# Design review: a minibinder against an outer-membrane lipoprotein carrier protein

The target was the outer-membrane lipoprotein carrier protein of Betaproteobacteria, which ferries lipoproteins across the periplasm.

Target sequence: MKRLLTAILIAGSASAAMADGLKSLESFMKNAQAGKADFTQSVTSPPKSGQEARTKVSSGSFEFQRPGKFRFNYTKPFEQLIVADGKTLWLYDADLNQVTERAQAQVLGSTPAAILTSATDLKALKADFELGNQPDADGLEWVLASPRQKGGQLKSVRIGFTPEGKLAALDIEDSFGQRSLMQFKGLQTQASLPASTFHFTVPKGADVLKQ

Starting minibinder, 74 residues: DEYLKELFDRVIEELPSRKYVFGANYDDMYDLFLKFMDKYGDEFELDGIEVEDIPDEKFRALLREFILFVSENQ

Modelled complex:
């Protein structure tokens, strides 16, 4: 009696320490048809011989609409815009006055947004990634997404959700040795966004690099 | 070449979002960089300049031309 009751209480406590980020991810993919947020992004490059690792911080806004539409508008410290309309992806570097245009299917699974917007459901995401819950950290419930095919651009992606199930963070390790932490603030989901949100017009005088 | 590896790592440091759009991993990008520098490297006049001391204008010119090279050779 006493040993069984103690074991139940201990087991109950251990169960409470186990986050279920996978349920939050499934719910996000099913229910979040469109949304917008502000973000910060910290990119840490590996240290070189005798030097400290470098971290670069940027910020901007993020919008998405399923399927396959997204906009990353980096505003600080430098302007960079990534727009995908479901068929074409544009990347505009204001500093370089260059636009790169790609068929979106050719870069699917290579961008952070592909994790969030391109898979139609959890089953489709599992086709490309092995998914697993991770320990809670930093007030978030984490899912590890590991690419099934090795040798690509991503080594791993951790997806962080609030206890309320809201998308809060992406923590990406890539094959370049860089670690990118994107943190969302004020995420608001809705049925749709204006179609103009995902429209891109080439800035005057920009070089356009098509692939 | 240790200098070219260091320079490439500096270039990658400046391409955090754009490298995903190229669709290439580290090794493929490095191979493209070696080809780029073999063909065009002398134009940047880097002899005797440490990677960390490359003037911003010169580094940006190299970065811009490398991005163009990648787009033409992928």
């Amino acid at each position: 009696m006493k040993r069984l009751l103690t074991a139940i209480l201990i087991a109950g406590s251990a169960s409470a320490a186990m986050a279920d980020g996978l349920k939050s991810l499934e719910s996000f993919m099913k229910n979040a048809q469109a949304g917008k947020a502000d973000f910060t992004q910290s990119v840490t490059s590996p240290p070189k011989s005798g030097q400290e690792a470098r971290t670069k911080v940027s910020s901007g806004s993020f919008e998405f609409q399923r399927p396959g539409k997204f906009r990353f508008n980096y505003t600080k410290p430098f302007e960079q815009l990534i727009v995908a309309d479901g068929k074409t992806l544009w990347l505009y570097d204001a500093d370089l006055n260059q636009v790169t245009e790609r068929a979106q299917a050719q870069v699917l699974g290579s961008t952070p947004a592909a994790i969030l917007t391109s898979a139609t459901d959890l089953k489709a995401l599992k086709a490309d990634f092995e998914l697993g819950n991770q320990p809670d950290a930093d007030g978030l419930e984490w899912v590890l997404a590991s690419p099934r095919q090795k040798g690509g651009q991503l080594k791993s992606v951790r997806i962080g959700f609030t206890p309320e199930g809201k998308l809060a963070a992406l923590d990406i390790e890539d094959s370049f040795g860089q670690r990118s932490l994107m943190q969302f603030k004020g995420l608001q989901t809705q049925a749709s966004l204006p179609a103009s949100t995902f429209h891109f017009t080439v800035p005057k005088g920009a070089d356009v690099l098509k692939q | 070449d240790e200098y070219l590896k260091e320079l490439f790592d500096r270039v990658i440091e400046e391409l955090p979002s754009r490298k995903y759009v190229f669709g290439a991993n580290y090794d493929d990008m490095y191979d493209l960089f070696l080809k780029f520098m073999d063909k065009y490297g002398d134009e940047f006049e880097l002899d005797g300049i440490e990677v960390e001391d490359i003037p911003d204008e010169k580094f940006r010119a190299l970065l811009r031309e490398f991005i163009l090279f990648v787009s033409e050779n992928q």

The site spanned several target strands and their neighbouring loops. The binder's first helix lay by target Arg54 and Phe176, the loop after it reached toward target Leu91 and Gln153, and its second helix also met Phe176. The third helix ran past target Leu96 and Leu209.

All structures and effects on binding described here were computed, not measured. Each mutant was made from the running best and compared with it.

## The first and third helices

With Ile12Ser, the binder was expected to bind about as tightly as the start. Serine still rested against target Phe176, and the hydrogen bond to target Gln178, made by the backbone, survived the smaller side chain.

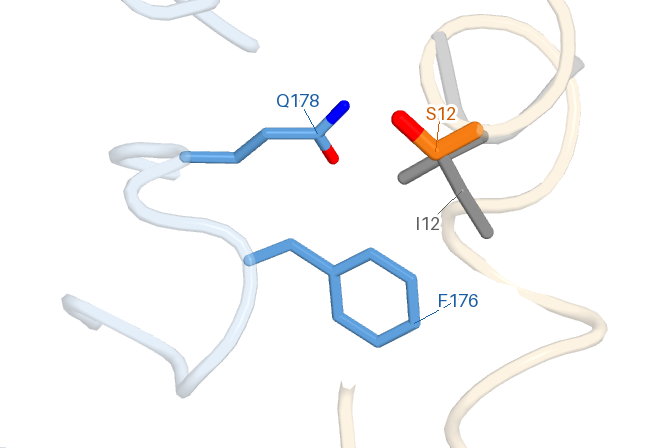
Ile12Ser, with the old side chain in gray, the new one in orange, and target Phe176 and Gln178 in blue. These views use one predicted model apiece and draw its polar contacts as dashes; only those that persist from model to model count as bonds in the text.

Predicted affinity following Asp9Glu turned out essentially unchanged. Both acids only grazed target Lys48, so the extra length added no firm contact.

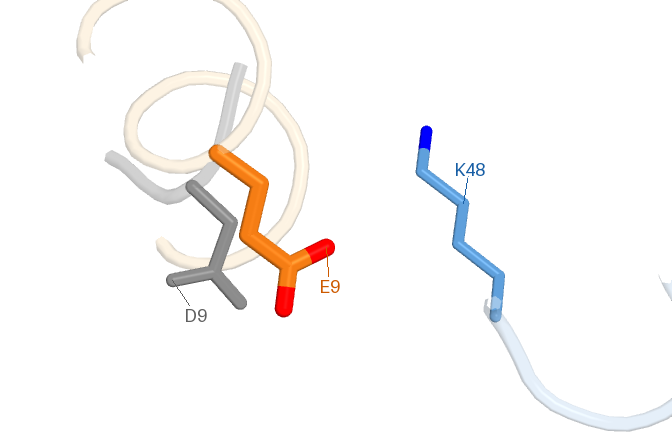
Asp9Glu beside target Lys48.

The Arg18Ile mutant's computed affinity probably stayed level with the running best. Arginine had lain against target Leu91 and formed a salt bridge with target Asp93, whereas isoleucine met target Phe176. New contacts elsewhere, including a salt bridge from binder Glu6 to target Lys48, may have offset the losses.

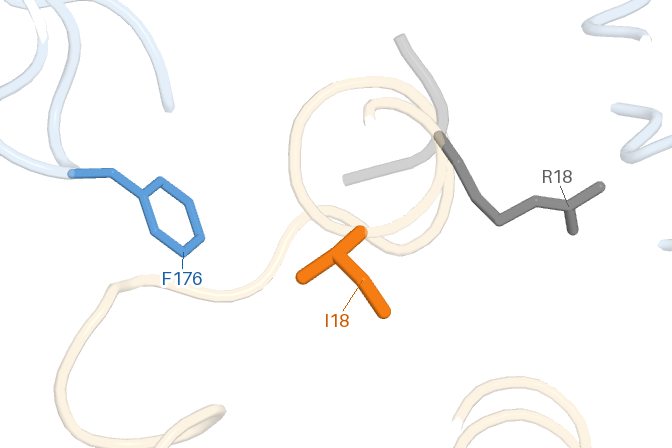
Arg18Ile with target Phe176, the old binder laid onto the new pose.

Mutant Ser71Leu, modelled against the target, showed no real change in affinity. Leucine kept serine's contact with target Leu209 and also reached target Thr100, to no evident benefit. The starting design remained the running best.

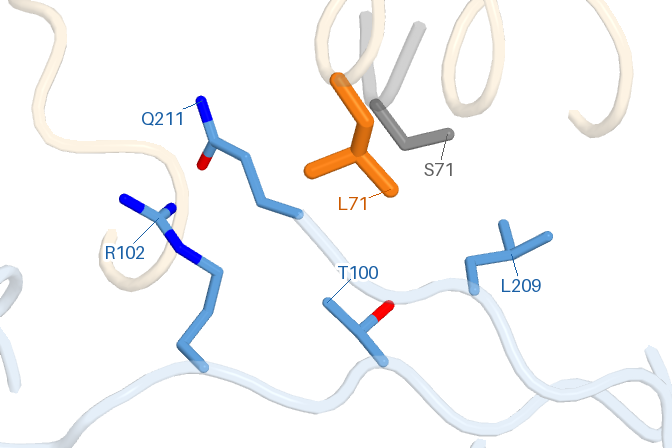
Ser71Leu with target Thr100, Arg102, Leu209 and Gln211.

## The central loop, second helix and C-terminus

With Val21Phe, the binder was expected to bind more tightly, and this mutant became the running best. Both loop residues touched target Leu89, Leu91 and Thr100 and made a backbone hydrogen bond to target Arg102. Since the partners were the same, the larger ring plausibly filled this mostly nonpolar patch better.

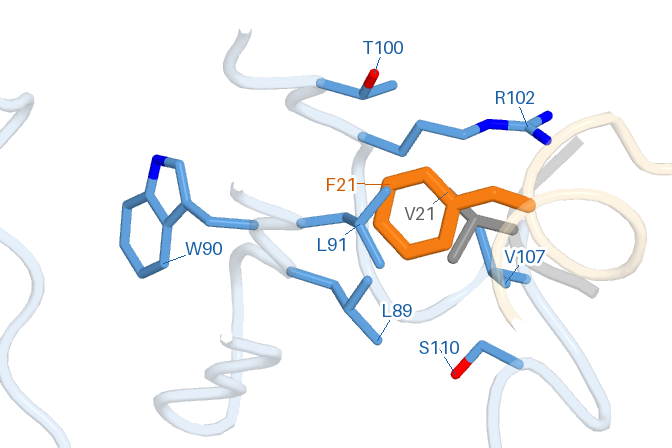
Val21Phe among target Leu89, Leu91, Thr100 and Arg102.

Computed affinity following Gln74Lys came out about the same, and the replacement was dropped. The terminal glutamine had only brushed target Gln211, and lysine found no lasting partner.

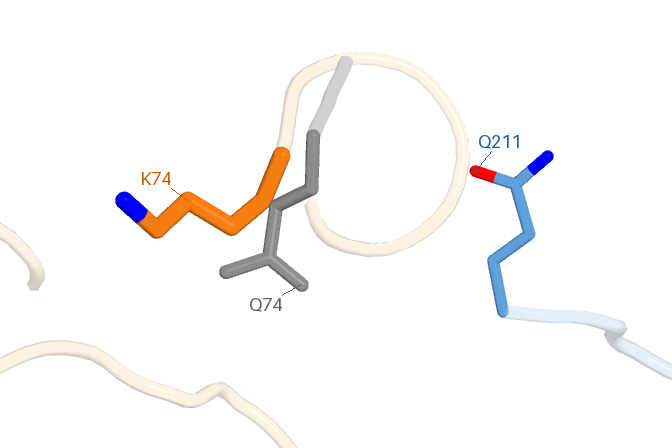
Gln74Lys near target Gln211.

The Met29Phe mutant's predicted affinity probably matched that of the running best, which kept methionine. Either side chain leaned from the second helix onto target Phe176, suggesting that an aromatic partner offered nothing beyond ordinary hydrophobic contact.

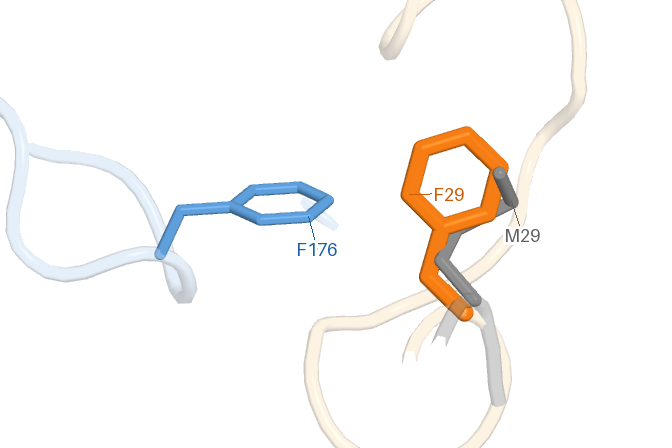
Met29Phe beside target Phe176.

For mutant Asp28Glu, the prediction was no appreciable change in affinity. Neither acid engaged the target steadily. Contacts appeared elsewhere, including a salt bridge from binder Arg60 to target Asp95, but the replacement was not carried forward.

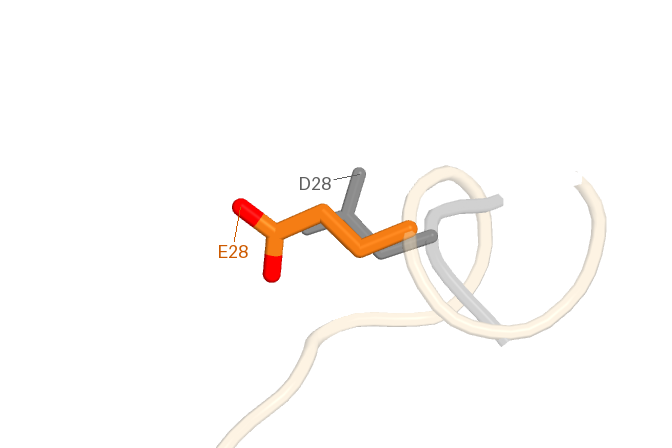
Asp28Glu, with no target residue close enough to be drawn.

With Tyr20Arg, the binder was expected to bind less tightly, so tyrosine stayed. Tyrosine had sat against target Ser110 and Asp174, hydrogen bonding to the latter. Arginine kept the Ser110 contact and gained a backbone hydrogen bond to target Gln153, but lost Asp174 despite its complementary charge. That loss may explain the decline.

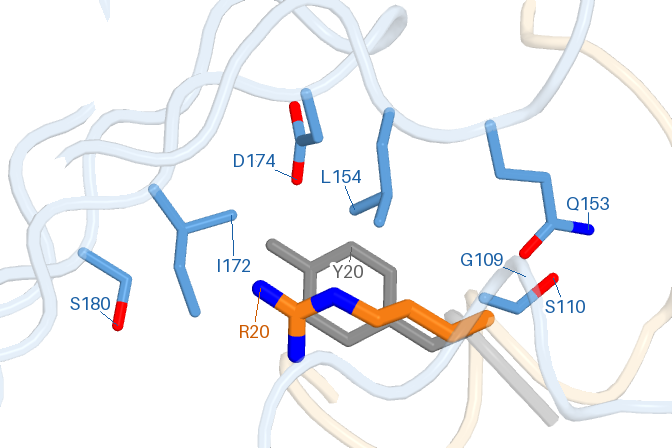
Tyr20Arg with target Ser110, Gln153 and Asp174.

## The helix faces along the target's strands

Predicted affinity following Pro16Thr turned out far higher, and the mutant became the running best. Proline had touched target Val43, while threonine met target Phe176 and hydrogen bonded to target Gln178. The pose also shifted: binder Arg18 left target Leu91 and gained a salt bridge to target Asp95 and a backbone hydrogen bond to target Gln80. Proline restricts the backbone and lacks an amide hydrogen, so removing it may have let the end of the first helix settle differently.

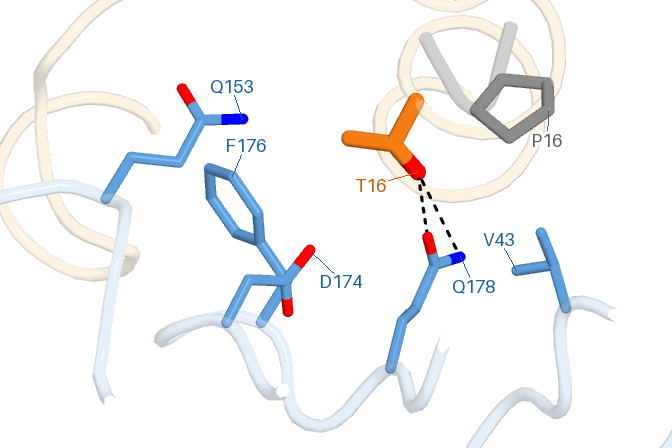
Pro16Thr with target Val43, Phe176 and Gln178.

Made again on this background, the Ser71Leu mutant's modelled affinity probably rose above the running best, and the replacement was kept. Serine now touched only target Gln211, whereas leucine also reached target Thr100, Arg102 and Leu209. Elsewhere, binder Tyr20 gained a hydrogen bond to target Asp93. Since this replacement had been neutral before, the shifted pose may have put more surface within leucine's reach.

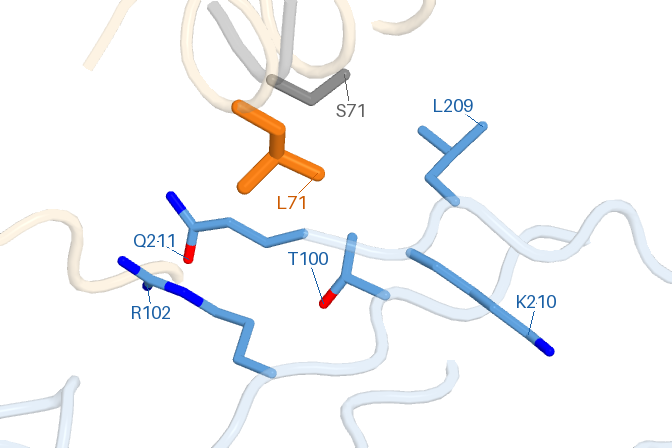
Ser71Leu among target Thr100, Arg102, Leu209 and Gln211.

Mutant Ile12Met, modelled against the target, gave about the same affinity and was set aside. Methionine met target Phe176 as isoleucine did. Together with the earlier serine result, this suggested a tolerant position.

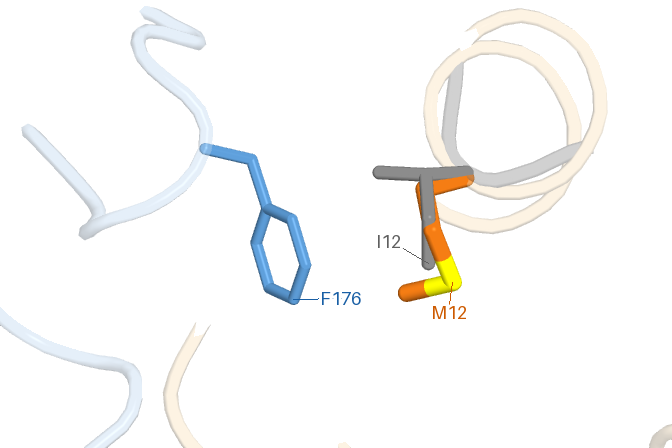
Ile12Met beside target Phe176.

With Glu13Arg, the binder was expected to bind about as tightly, and glutamate was retained. Contact with target Ser45 persisted, but the salt bridge to target Arg54 gave way to a positive charge near target Lys48 and Arg54. The contacts did not explain why this went unpenalized.

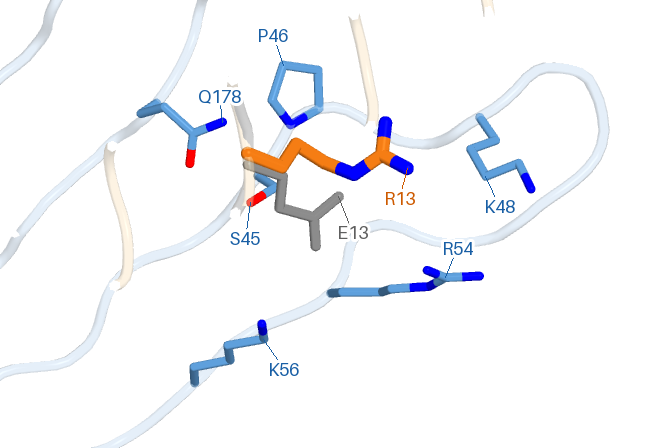
Glu13Arg with target Ser45, Lys48 and Arg54.

## The junction of the first helix and central loop

Computed affinity following the reversion Thr16Pro turned out far lower, and it was rejected. Proline gave up target Phe176 and Gln178 for a glancing contact with target Val43, and binder Arg18 lost its links to target Gln80, Asp95 and Leu96. This supported the idea that position 16 influenced how its neighbours were seated.

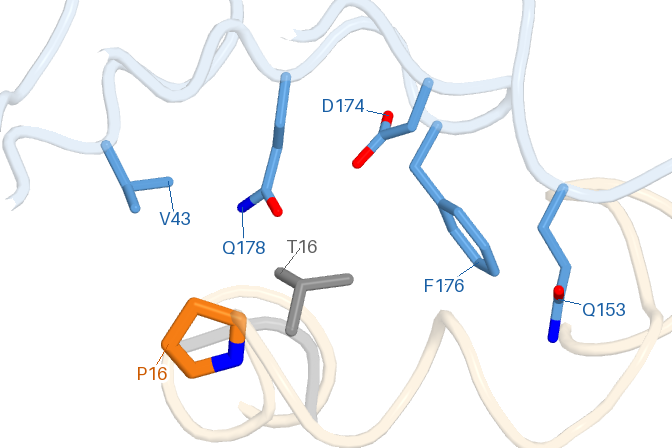
Thr16Pro with target Val43, Phe176 and Gln178.

The Phe21Ser mutant's predicted affinity probably sank far below the running best. By this stage the ring lay against target Gly109, Ser110, Gln153 and Leu154. Serine kept the backbone hydrogen bond to target Arg102 and formed its own to target Gln153, which apparently could not replace the ring's broad contact. Phenylalanine stayed.

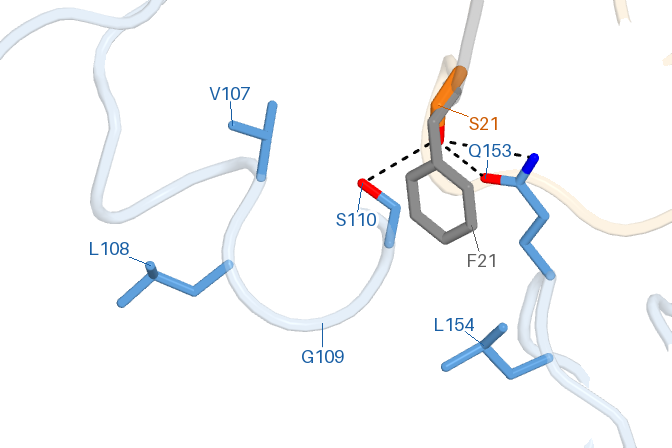
Phe21Ser with target Gly109, Ser110, Gln153 and Leu154.

For mutant Lys19Leu, the prediction was a large loss in affinity, so lysine was kept. Lysine had lain along target Gln41 and Tyr74 without a salt bridge, and leucine exchanged Gln41 for target Ile82. Binder Thr16, Arg18 and Tyr20 lost contacts with target Gln178, Leu96 and Asp93, respectively, so the branched side chain may have unsettled the whole segment.

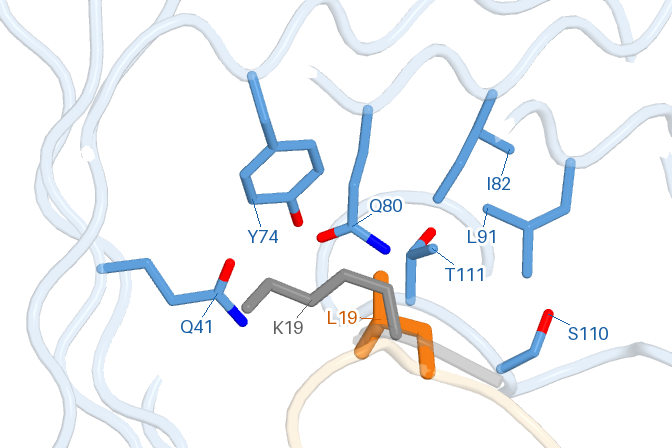
Lys19Leu with target Gln41, Tyr74 and Ile82.

With Thr16Ser, the binder was expected to bind about as tightly, and threonine remained. Serine still touched target Gln178, but lacked the hydrogen bond to it and the contact with target Phe176. Threonine's advantage over proline therefore seemed to lie more in the backbone than in those interactions.

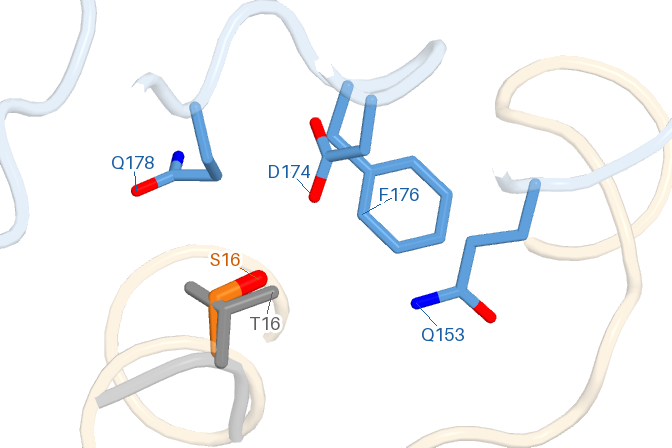
Thr16Ser with target Phe176 and Gln178.

Predicted affinity following Phe22Glu came out far lower, and the mutant was discarded. Phenylalanine had made a backbone hydrogen bond to target Gln153, whereas glutamate only skimmed target Ser110 and Thr111. Binder Tyr20 again lost its hydrogen bond to target Asp93. The ring may have helped shape the loop, although its removal could not be separated from the cost of the added charge.

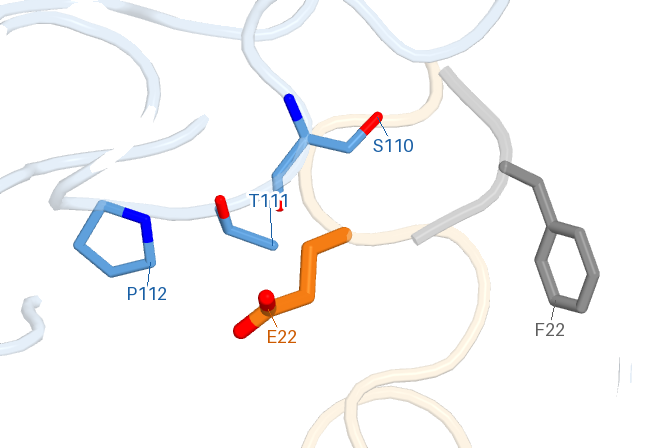
Phe22Glu with target Ser110, Thr111 and Pro112, the old binder laid onto the new pose.

## The interface as a whole

The best design of the series was Pro16Thr/Val21Phe/Ser71Leu. It was predicted to bind far more tightly than the start, through a confidently modelled interface.

Final sequence: DEYLKELFDRVIEELTSRKYFFGANYDDMYDLFLKFMDKYGDEFELDGIEVEDIPDEKFRALLREFILFVLENQ

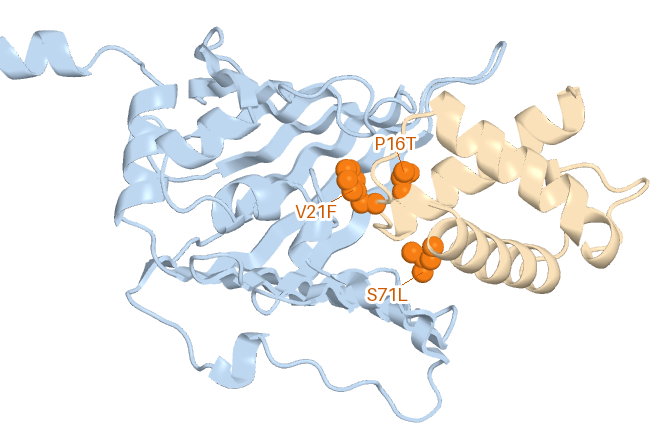
The final complex, with the target in pale blue, the binder in pale orange and the side chains that differ from the start as orange spheres.

The predictions placed most of the weight on binder positions 16 and 19 to 22. They favored threonine or serine at 16, beside target Gln178, and lysine over leucine at 19, along target Gln41 and Tyr74. After these they favored a run of aromatic residues: tyrosine at 20 (challenged only before the pose shifted), phenylalanine at 21 against the target loops bearing Ser110 and Leu154, and phenylalanine at 22. On the third helix they favored leucine at 71, near target Leu209, but only once binder Thr16 and Phe21 were present.

Binder positions 9, 12, 13, 18, 28, 29 and 74 tolerated the few replacements tried, without predicted gain. The choices the predictions argued against were proline at 16, leucine at 19, and trading the loop's aromatic rings for charged or small polar side chains.